# Designing a nanobody against a DUF4176 protein

The target is a DUF4176 domain-containing protein from Tumebacillus.

Target sequence: MTQQLETDYLPLGTLVRLHRGTKRLMIYGRCLNKEETGEQFDYVGVPYPEGFINPEKTFVFNHSAIEEIVHLGFTDEEEVIAQELLQRHRKIVLEVPAE

Starting nanobody, numbered sequentially along the chain: QVQLVESGGGLVQAGGSLRLSCAVSGRIFSNYGLGWFRQAPGKEREFVATILWSVRIALYADSVKGRFTISRDTAKNMVFLQMNSLKIEDTALYYCAVTEFKSSRYARRPESVLYWGQGTQVTVSS

Co-folded model of the target and the binder:
Amino acid sequence: MTQQLETDYLPLGTLVRLHRGTKRLMIYGRCLNKEETGEQFDYVGVPYPEGFINPEKTFVFNHSAIEEIVHLGFTDEEEVIAQELLQRHRKIVLEVPAE
Amino acid sequence: QVQLVESGGGLVQAGGSLRLSCAVSGRIFSNYGLGWFRQAPGKEREFVATILWSVRIALYADSVKGRFTISRDTAKNMVFLQMNSLKIEDTALYYCAVTEFKSSRYARRPESVLYWGQGTQVTVSS
Repeated sequence: MTQQLETDYLPLGTLVRLHRGTKRLMIYGRCLNKEETGEQFDYVGVPYPEGFINPEKTFVFNHSAIEEIVHLGFTDEEEVIAQELLQRHRKIVLEVPAE
Repeated sequence: QVQLVESGGGLVQAGGSLRLSCAVSGRIFSNYGLGWFRQAPGKEREFVATILWSVRIALYADSVKGRFTISRDTAKNMVFLQMNSLKIEDTALYYCAVTEFKSSRYARRPESVLYWGQGTQVTVSS
């Protein structure tokens, strides 16, 4: 339970490459839930350099799928604050009991 | 402008544990990584681990994954390296380092290091 809070989310705009992939993805969203299943995912990305084209050309993935951080996104004090809020939201979602 | 003070090195038996500490004075920017490199006699300095200062994103050398854990305390301006299951091959001078965290590949390179500590010796005996 508590070990789930050991890794923070990457900053928005970070370029990554996934295991077994060669295409680079730019992270533009994080801390996501799928509407159908309620399943939580760490990131959504778009292909670099094409960017967002349409929803079918977006990719959801977890931190464990990342092979390489190609370029770290911008980070400053606003990112630190945003990260704290994301971790609270992630924790709240995990603690909501299944009824 | 940044100074790094290491502590916690010493002599330990194989299979044992040590915890290294590094106190950082001066300004640490959000995109800096704080971490450790090591140098064994007759070898080049090699990357051990780093953690991004702004958020808890850590990188590890393959040789230490699962055995070493890096952490930081931003309130105390400190970074720590918990070293478990130590092997004779871990014997080295361990340097605290502040790096530019541009990419996971660049952060592992000595060329990314902006400031070096003086080093603390870790000796693992059989």

Plausible as they may look, all the structures and binding effects here are computed, not measured.

## The target's N-terminal loop and Glu68

Were the binder to carry Arg56Ser + Arg105Glu, in CDR2 and CDR3, how would it fare against the starting design? It is predicted to do worse. Arg56 forms a salt bridge and backbone hydrogen bonds with the target's Asp8, and Arg105 forms a salt bridge with the target's Glu68. Ser56 only grazes the target's Thr7, Glu105 makes no lasting contact, and the binder shifts. Two favorable charge pairs disappear together, so we cannot apportion the cost.

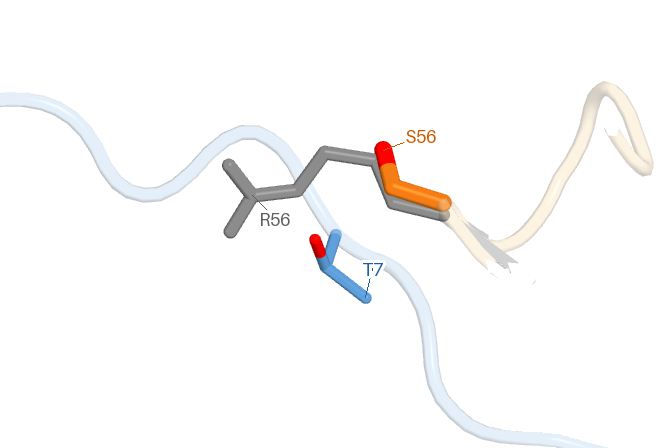
Arg56Ser near the target's Thr7, with the old binder laid onto the new pose, the old side chain gray, the new one orange and the target's residues blue. Only one of the repeated predictions is pictured each time, with dashes for its possible hydrogen bonds; the text goes by what most predictions agree on, which may be fewer bonds.

How would Ile57Ser, in CDR2, change the interaction? It is predicted to weaken it greatly. Ile57 rests against the target's Asp8 and Leu10, while serine merely brushes Thr7 and His63. Neighboring Arg56 also loses its backbone pairing with Asp8, suggesting that a hydrophobic side chain at 57 helps hold the loop in place.

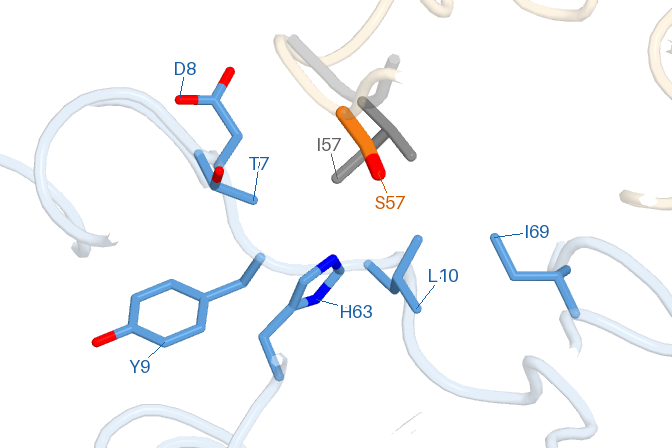
Ile57Ser with the target's Thr7, Asp8, Tyr9, Leu10, His63 and Ile69.

How does an Arg56Ile variant bind? Far more weakly, in the model. Isoleucine cannot form a salt bridge, and the backbone hydrogen bonds to the target's Asp8 vanish as well. The binder moves, and its Ser30 and Ser54 let go of the target's Thr75, so Arg56 seems to position more than its own neighborhood.

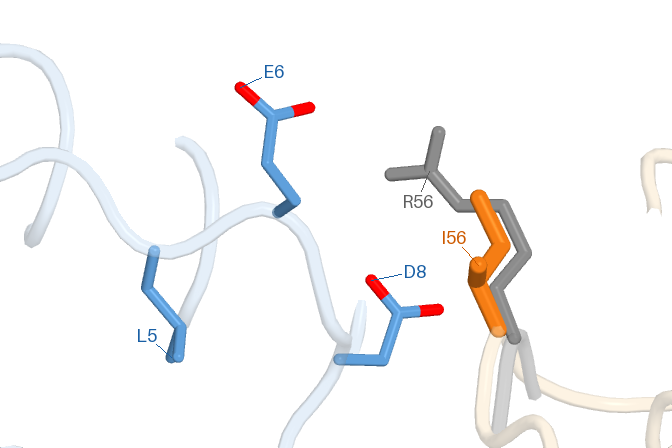
Arg56Ile with the target's Leu5, Glu6 and Asp8.

## Thr75 and the adjoining helix

How would the binder fare with Ser54Gln in CDR2? It would likely do worse. Ser54 hydrogen-bonds to the target's Thr75, whereas the longer glutamine reaches Val80 on the helix. New contacts elsewhere, including a hydrogen bond from the binder's Ser30 to the Thr75 backbone, apparently do not repay the loss of that short polar link.

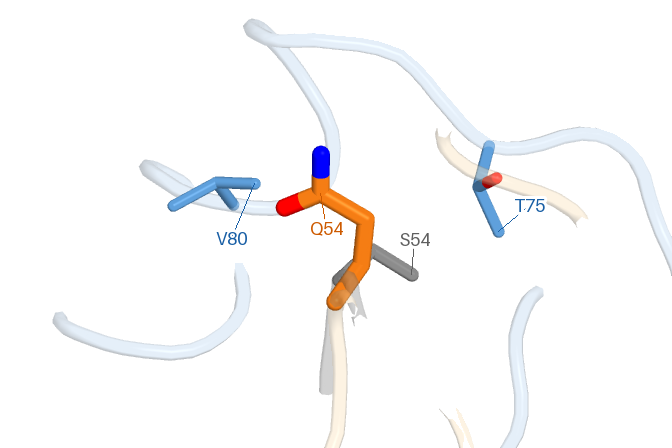
Ser54Gln with the target's Thr75 and Val80.

What would Ser30Gly, in CDR1, do to the interaction? The prediction is a much weaker one. Ser30 lies against the target's Thr75, and glycine leaves nothing to hold that contact. The binder's Ser54 also loses its hydrogen bond, and Val55 leaves the target's Asp8 and Gln83, perhaps because a more flexible CDR1 supports CDR2 less well. The starting sequence is still our working design.

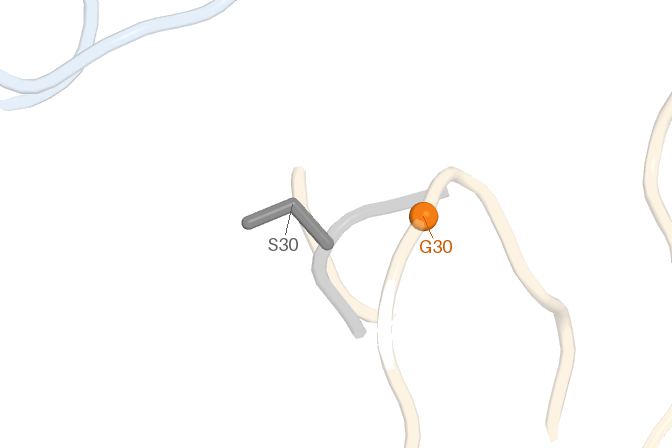
Ser30Gly, with the old binder laid onto the new pose and no target residue close enough to draw.

How does Ser30Phe + Val55Ala compare? It is predicted to bind more tightly, and it becomes the working design. Where serine reaches only the target's Thr75, Phe30 spreads across Thr75, Asp76, Glu77 and Val80. Ala55 keeps the contact with Asp8 but gives up Gln83. The binder's Ile57 and Phe101 also gain contacts with the target's His63 and Ile69, respectively. Burying the ring against the helix is an attractive explanation, but this pair does not isolate either mutation.

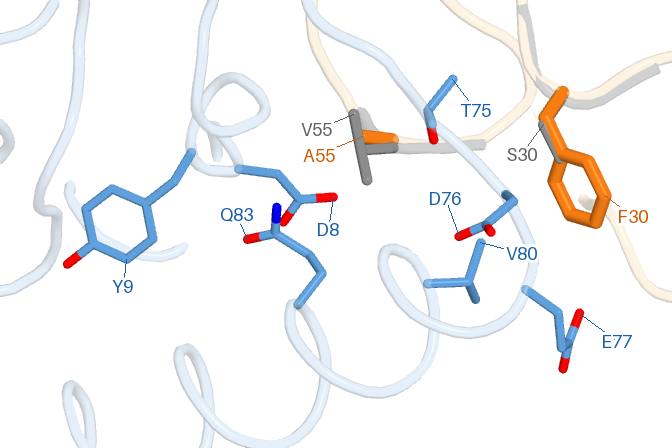
Ser30Phe + Val55Ala with the target's Asp8, Tyr9, Thr75, Asp76, Glu77, Val80 and Gln83.

## Around Leu72, Ile69 and Leu10

Were we to add Leu52Asn in CDR2, how would the binder fare? Far worse than the working design, the prediction says. Leu52 meets the target's Leu72, one hydrocarbon side chain against another. With asparagine, the model finds no reliable placement for the binder. We cannot read new contacts from that, but a polar amide is plausibly a poor partner for leucine.

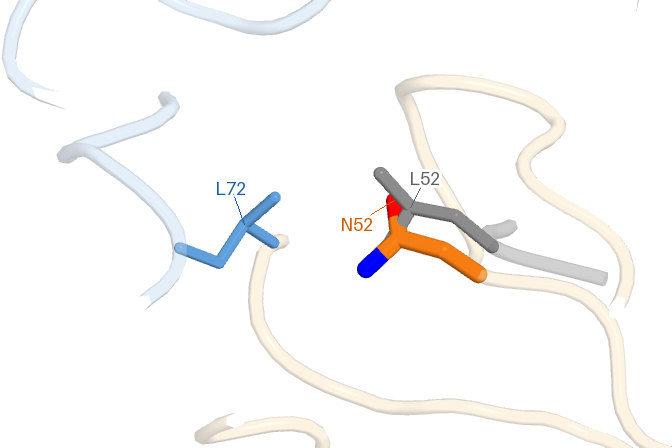
Leu52Asn with the target's Leu72.

How would Phe101Thr, in CDR3, affect the interaction? It is expected to weaken it sharply. The Phe101 ring leans on the target's Ile69, while threonine makes only a glancing contact with Leu72. The smaller, more polar side chain probably leaves this hydrophobic surface poorly covered.

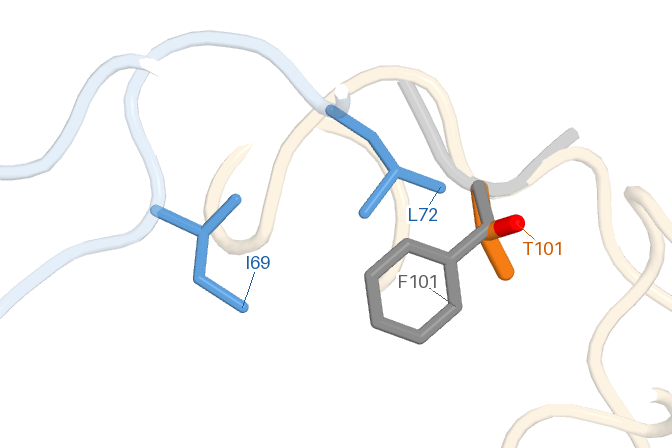
Phe101Thr with the target's Ile69 and Leu72.

How does Arg56Ile bind now that Phe30 and Ala55 are present? Much more weakly than the working design, by prediction. Here Arg56 engages the target's Leu5 backbone and Glu6 as well as Asp8. Isoleucine settles against Thr7, Leu10 and His63, the pose shifts, and the binder's Phe30 slips off Asp76 and Glu77. Nonpolar contact seems no substitute for arginine's charge and hydrogen bonds.

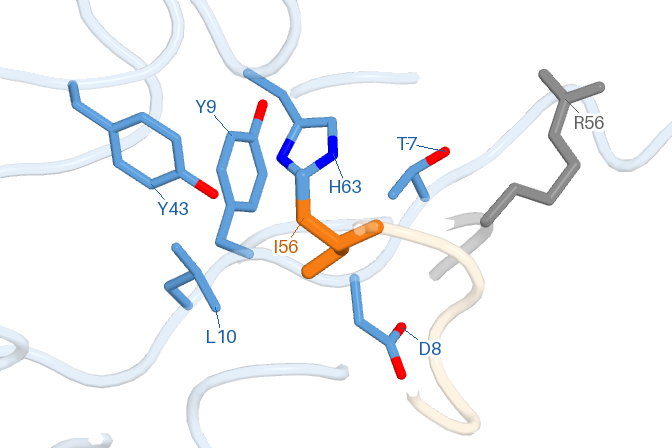
Arg56Ile, with the old binder laid onto the new pose, beside the target's Thr7, Asp8, Tyr9, Leu10, Tyr43 and His63.

How would the binder fare with Ile57Val? It would likely do worse. Ile57 spans the target's Asp8, Leu10 and His63, and valine, one carbon smaller, retains only Leu10. The predicted cost is milder than serine's was earlier, which suggests that both hydrophobicity and reach matter here.

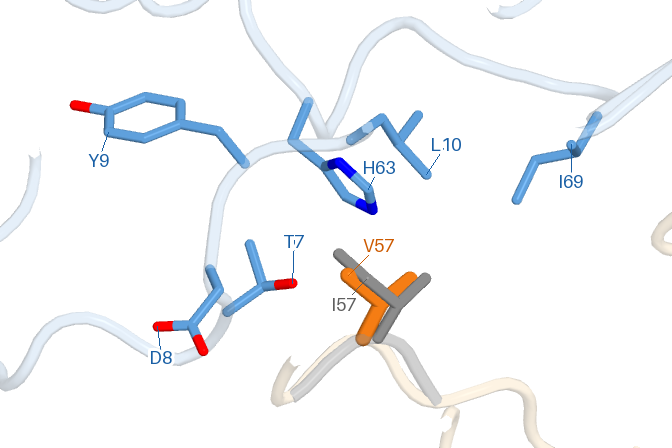
Ile57Val with the target's Thr7, Asp8, Tyr9, Leu10, His63 and Ile69.

## CDR1, CDR2 and the strand from Glu67 to His71

What would Ile28Pro + Phe30Ser, both in CDR1, do to the interaction? They are predicted to weaken it substantially. Position 28 has no lasting target contact with either residue. Ser30 gives up the ring's broad footprint and scarcely reaches the target's Thr75, while the binder's Ala55 and Arg56 loosen their hold on Asp8. This fits a role for Phe30, although proline could also be distorting the loop.

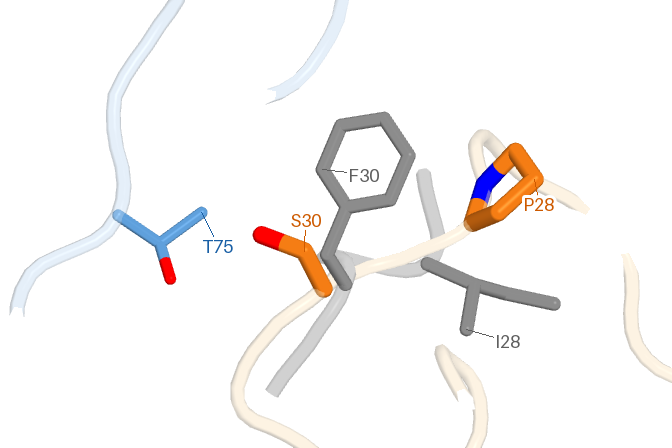
Ile28Pro + Phe30Ser near the target's Thr75, with the old binder laid onto the new pose.

How does a variant with Ser103Phe in CDR3 bind? Far more weakly, according to the model. Ser103 sits against the target's Val70, between two binder residues that make backbone hydrogen bonds to the target. With phenylalanine, no trustworthy bound arrangement emerges. The ring may be too bulky for a place where the chains run so close.

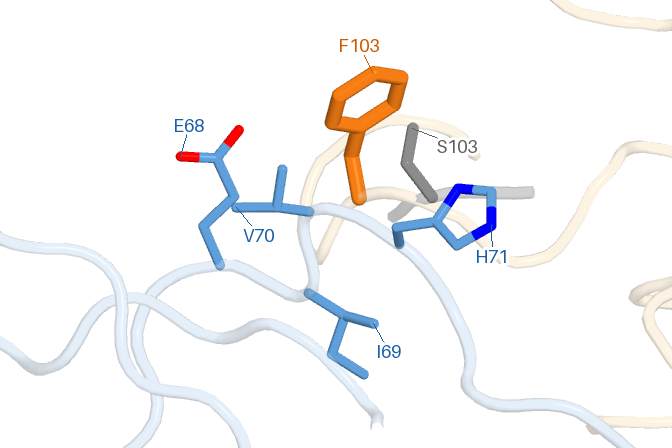
Ser103Phe with the target's Glu68, Ile69, Val70 and His71.

Were the binder to carry Ser104Glu, how would it fare? Likely on par with the working design, which stays as it is. Like serine, Glu104 touches the target's Ile69 and hydrogen-bonds to its backbone, and it adds contact with Glu68. Meanwhile the binder's Ile57 and Phe101 lose some of their contacts, so gains and losses may cancel.

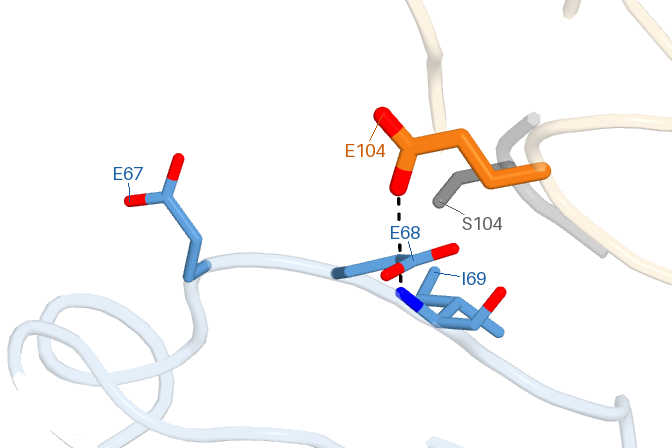
Ser104Glu with the target's Glu67, Glu68 and Ile69.

How would Ser54Thr + Ile57Ser change the interaction? We get a far weaker predicted interaction. Thr54 still touches the target's Thr75 but lacks the hydrogen bond, and Ser57 only skims Leu10, His63 and Ile69. The backbone pairing between the binder's Arg56 and the target's Asp8 goes too. Ile57Ser alone was very costly earlier, so we learn little about threonine itself.

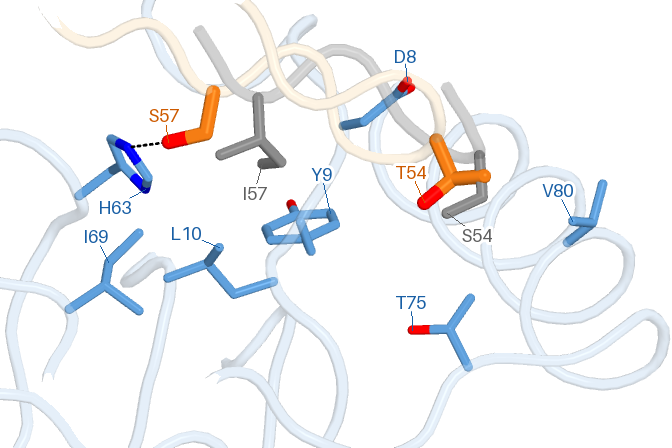
Ser54Thr + Ile57Ser with the target's Asp8, Tyr9, Leu10, His63, Ile69, Thr75 and Val80.

How does a Ser104Asp variant bind? More tightly, by prediction, so Asp104 joins the working design. It keeps serine's hydrogen bonds to the target's Ile69 backbone and adds contact with Glu68, just as glutamate does. Elsewhere, only the contact between the binder's Ile57 and the target's His63 is lost. The shorter side chain may disturb the fit less, but the contacts do not fully explain why an acid helps beside an acidic target residue.

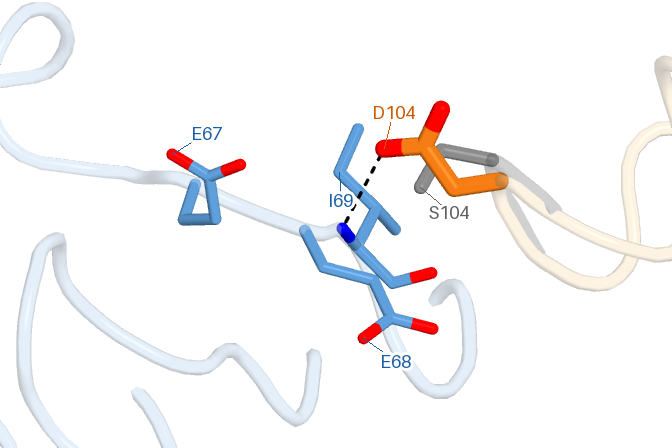
Ser104Asp with the target's Glu67, Glu68 and Ile69.

How would the binder fare with Phe30Asn + Ala55Asn? Far worse, in the model. Asn30 only brushes the four target residues that the ring covers. Asn55 keeps the contact with Asp8 and adds a hydrogen bond to the target's Tyr9 backbone, yet the binder's Ser54 loses its bond to Thr75 and Arg56 its backbone pairing with Asp8. Either mutation could be responsible, and one new hydrogen bond evidently does not compensate.

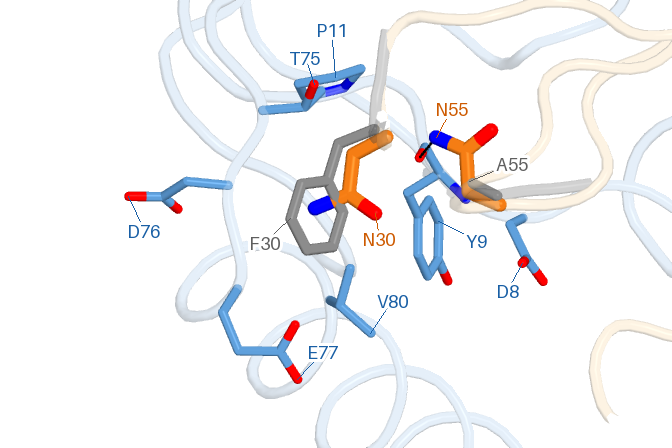
Phe30Asn + Ala55Asn with the target's Asp8, Tyr9, Pro11, Thr75, Asp76, Glu77 and Val80.

What would Asn31Gly + Ile57Leu do to the interaction? They are expected to weaken it severely. Asn31 is only lightly in touch with the target's Thr75, while Ile57 lies against Asp8 and Leu10. The variant cannot be placed on the target with any certainty. Glycine may loosen CDR1, or leucine's different branching may fit badly, and we cannot separate the two.

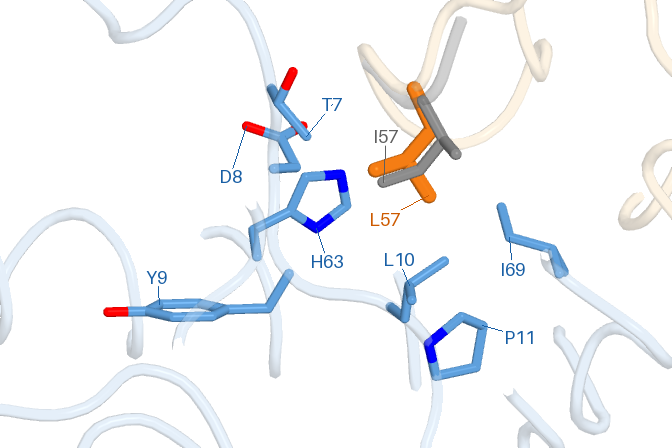
Ile57Leu with the target's Thr7, Asp8, Tyr9, Leu10, Pro11, His63 and Ile69.

## Along CDR3

How does a variant with Ala107Val compare? It is predicted to bind more tightly, and we carry it forward. Neither alanine nor valine makes a lasting contact with the target. The one gain is elsewhere, between the binder's Phe101 and the target's Leu72. Valine may steady the shape of CDR3, though the contacts alone cannot establish that.

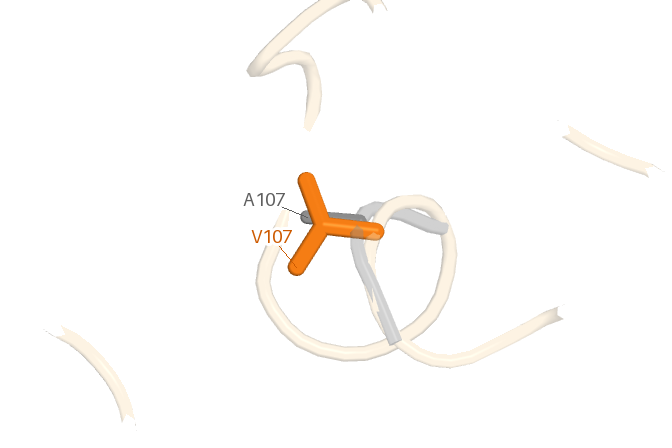
Ala107Val, with no target residue close enough to draw.

Were the binder to carry Arg105Pro, how would it fare? Far worse, the model indicates, so arginine stays. Arg105 lies along the target's Glu68 and forms a salt bridge with it, while proline hardly reaches it. The binder's Ser103 also loses Val70, and Asp104 loses Glu68. Both the missing charge and proline's constrained backbone probably contribute.

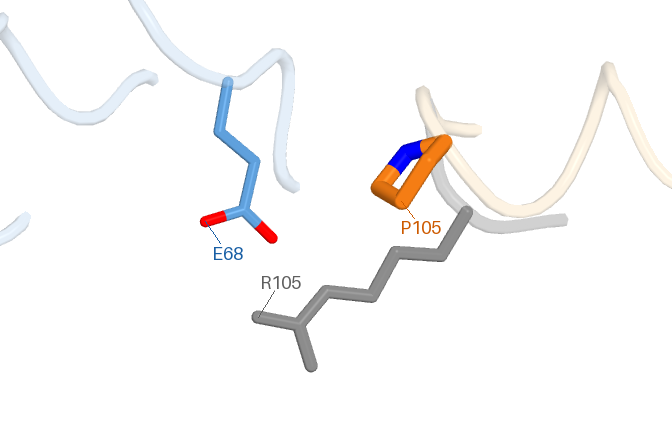
Arg105Pro with the target's Glu68.

## What the target wants

The best design carries Ser30Phe + Val55Ala + Ser104Asp + Ala107Val. It is predicted to bind far better than the starting nanobody, with a confidently modelled interface.

Final sequence: QVQLVESGGGLVQAGGSLRLSCAVSGRIFFNYGLGWFRQAPGKEREFVATILWSARIALYADSVKGRFTISRDTAKNMVFLQMNSLKIEDTALYYCAVTEFKSDRYVRRPESVLYWGQGTQVTVSS

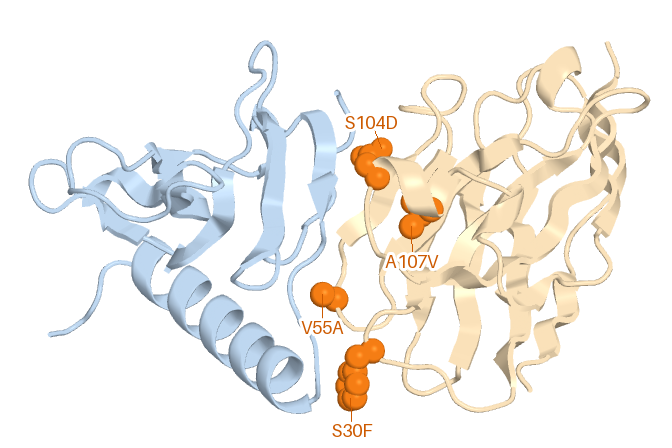
The whole final complex, with the target pale blue, the binder pale orange and the side chains that differ from the start shown as orange spheres.

The predictions favor arginine at binder positions 56 and 105. Arg56 forms salt bridges with the target's Glu6 and Asp8, and Arg105 with Glu68. Backbone hydrogen bonds reinforce these anchors, joining the binder's Arg56, Lys102 and Asp104 to the target's Asp8, Leu72 and Ile69, respectively.

They also favor well-fitted hydrophobic side chains: Leu52 and Phe101 against the target's Leu72, Ile57 against Leu10, and Phe30 across Thr75 and the start of the helix, though Phe30 was only ever introduced together with Ala55. Small residues suit the close approaches, with Ser54 bonding to the target's Thr75 and Ser103 beside Val70. Aspartate is preferred to serine or glutamate at 104, and valine to alanine at 107, where the effect appears indirect.

What the predictions discourage is replacing either arginine, shrinking the hydrophobic side chains or making them polar, putting glycine at 30, and adding bulk at 54 or 103.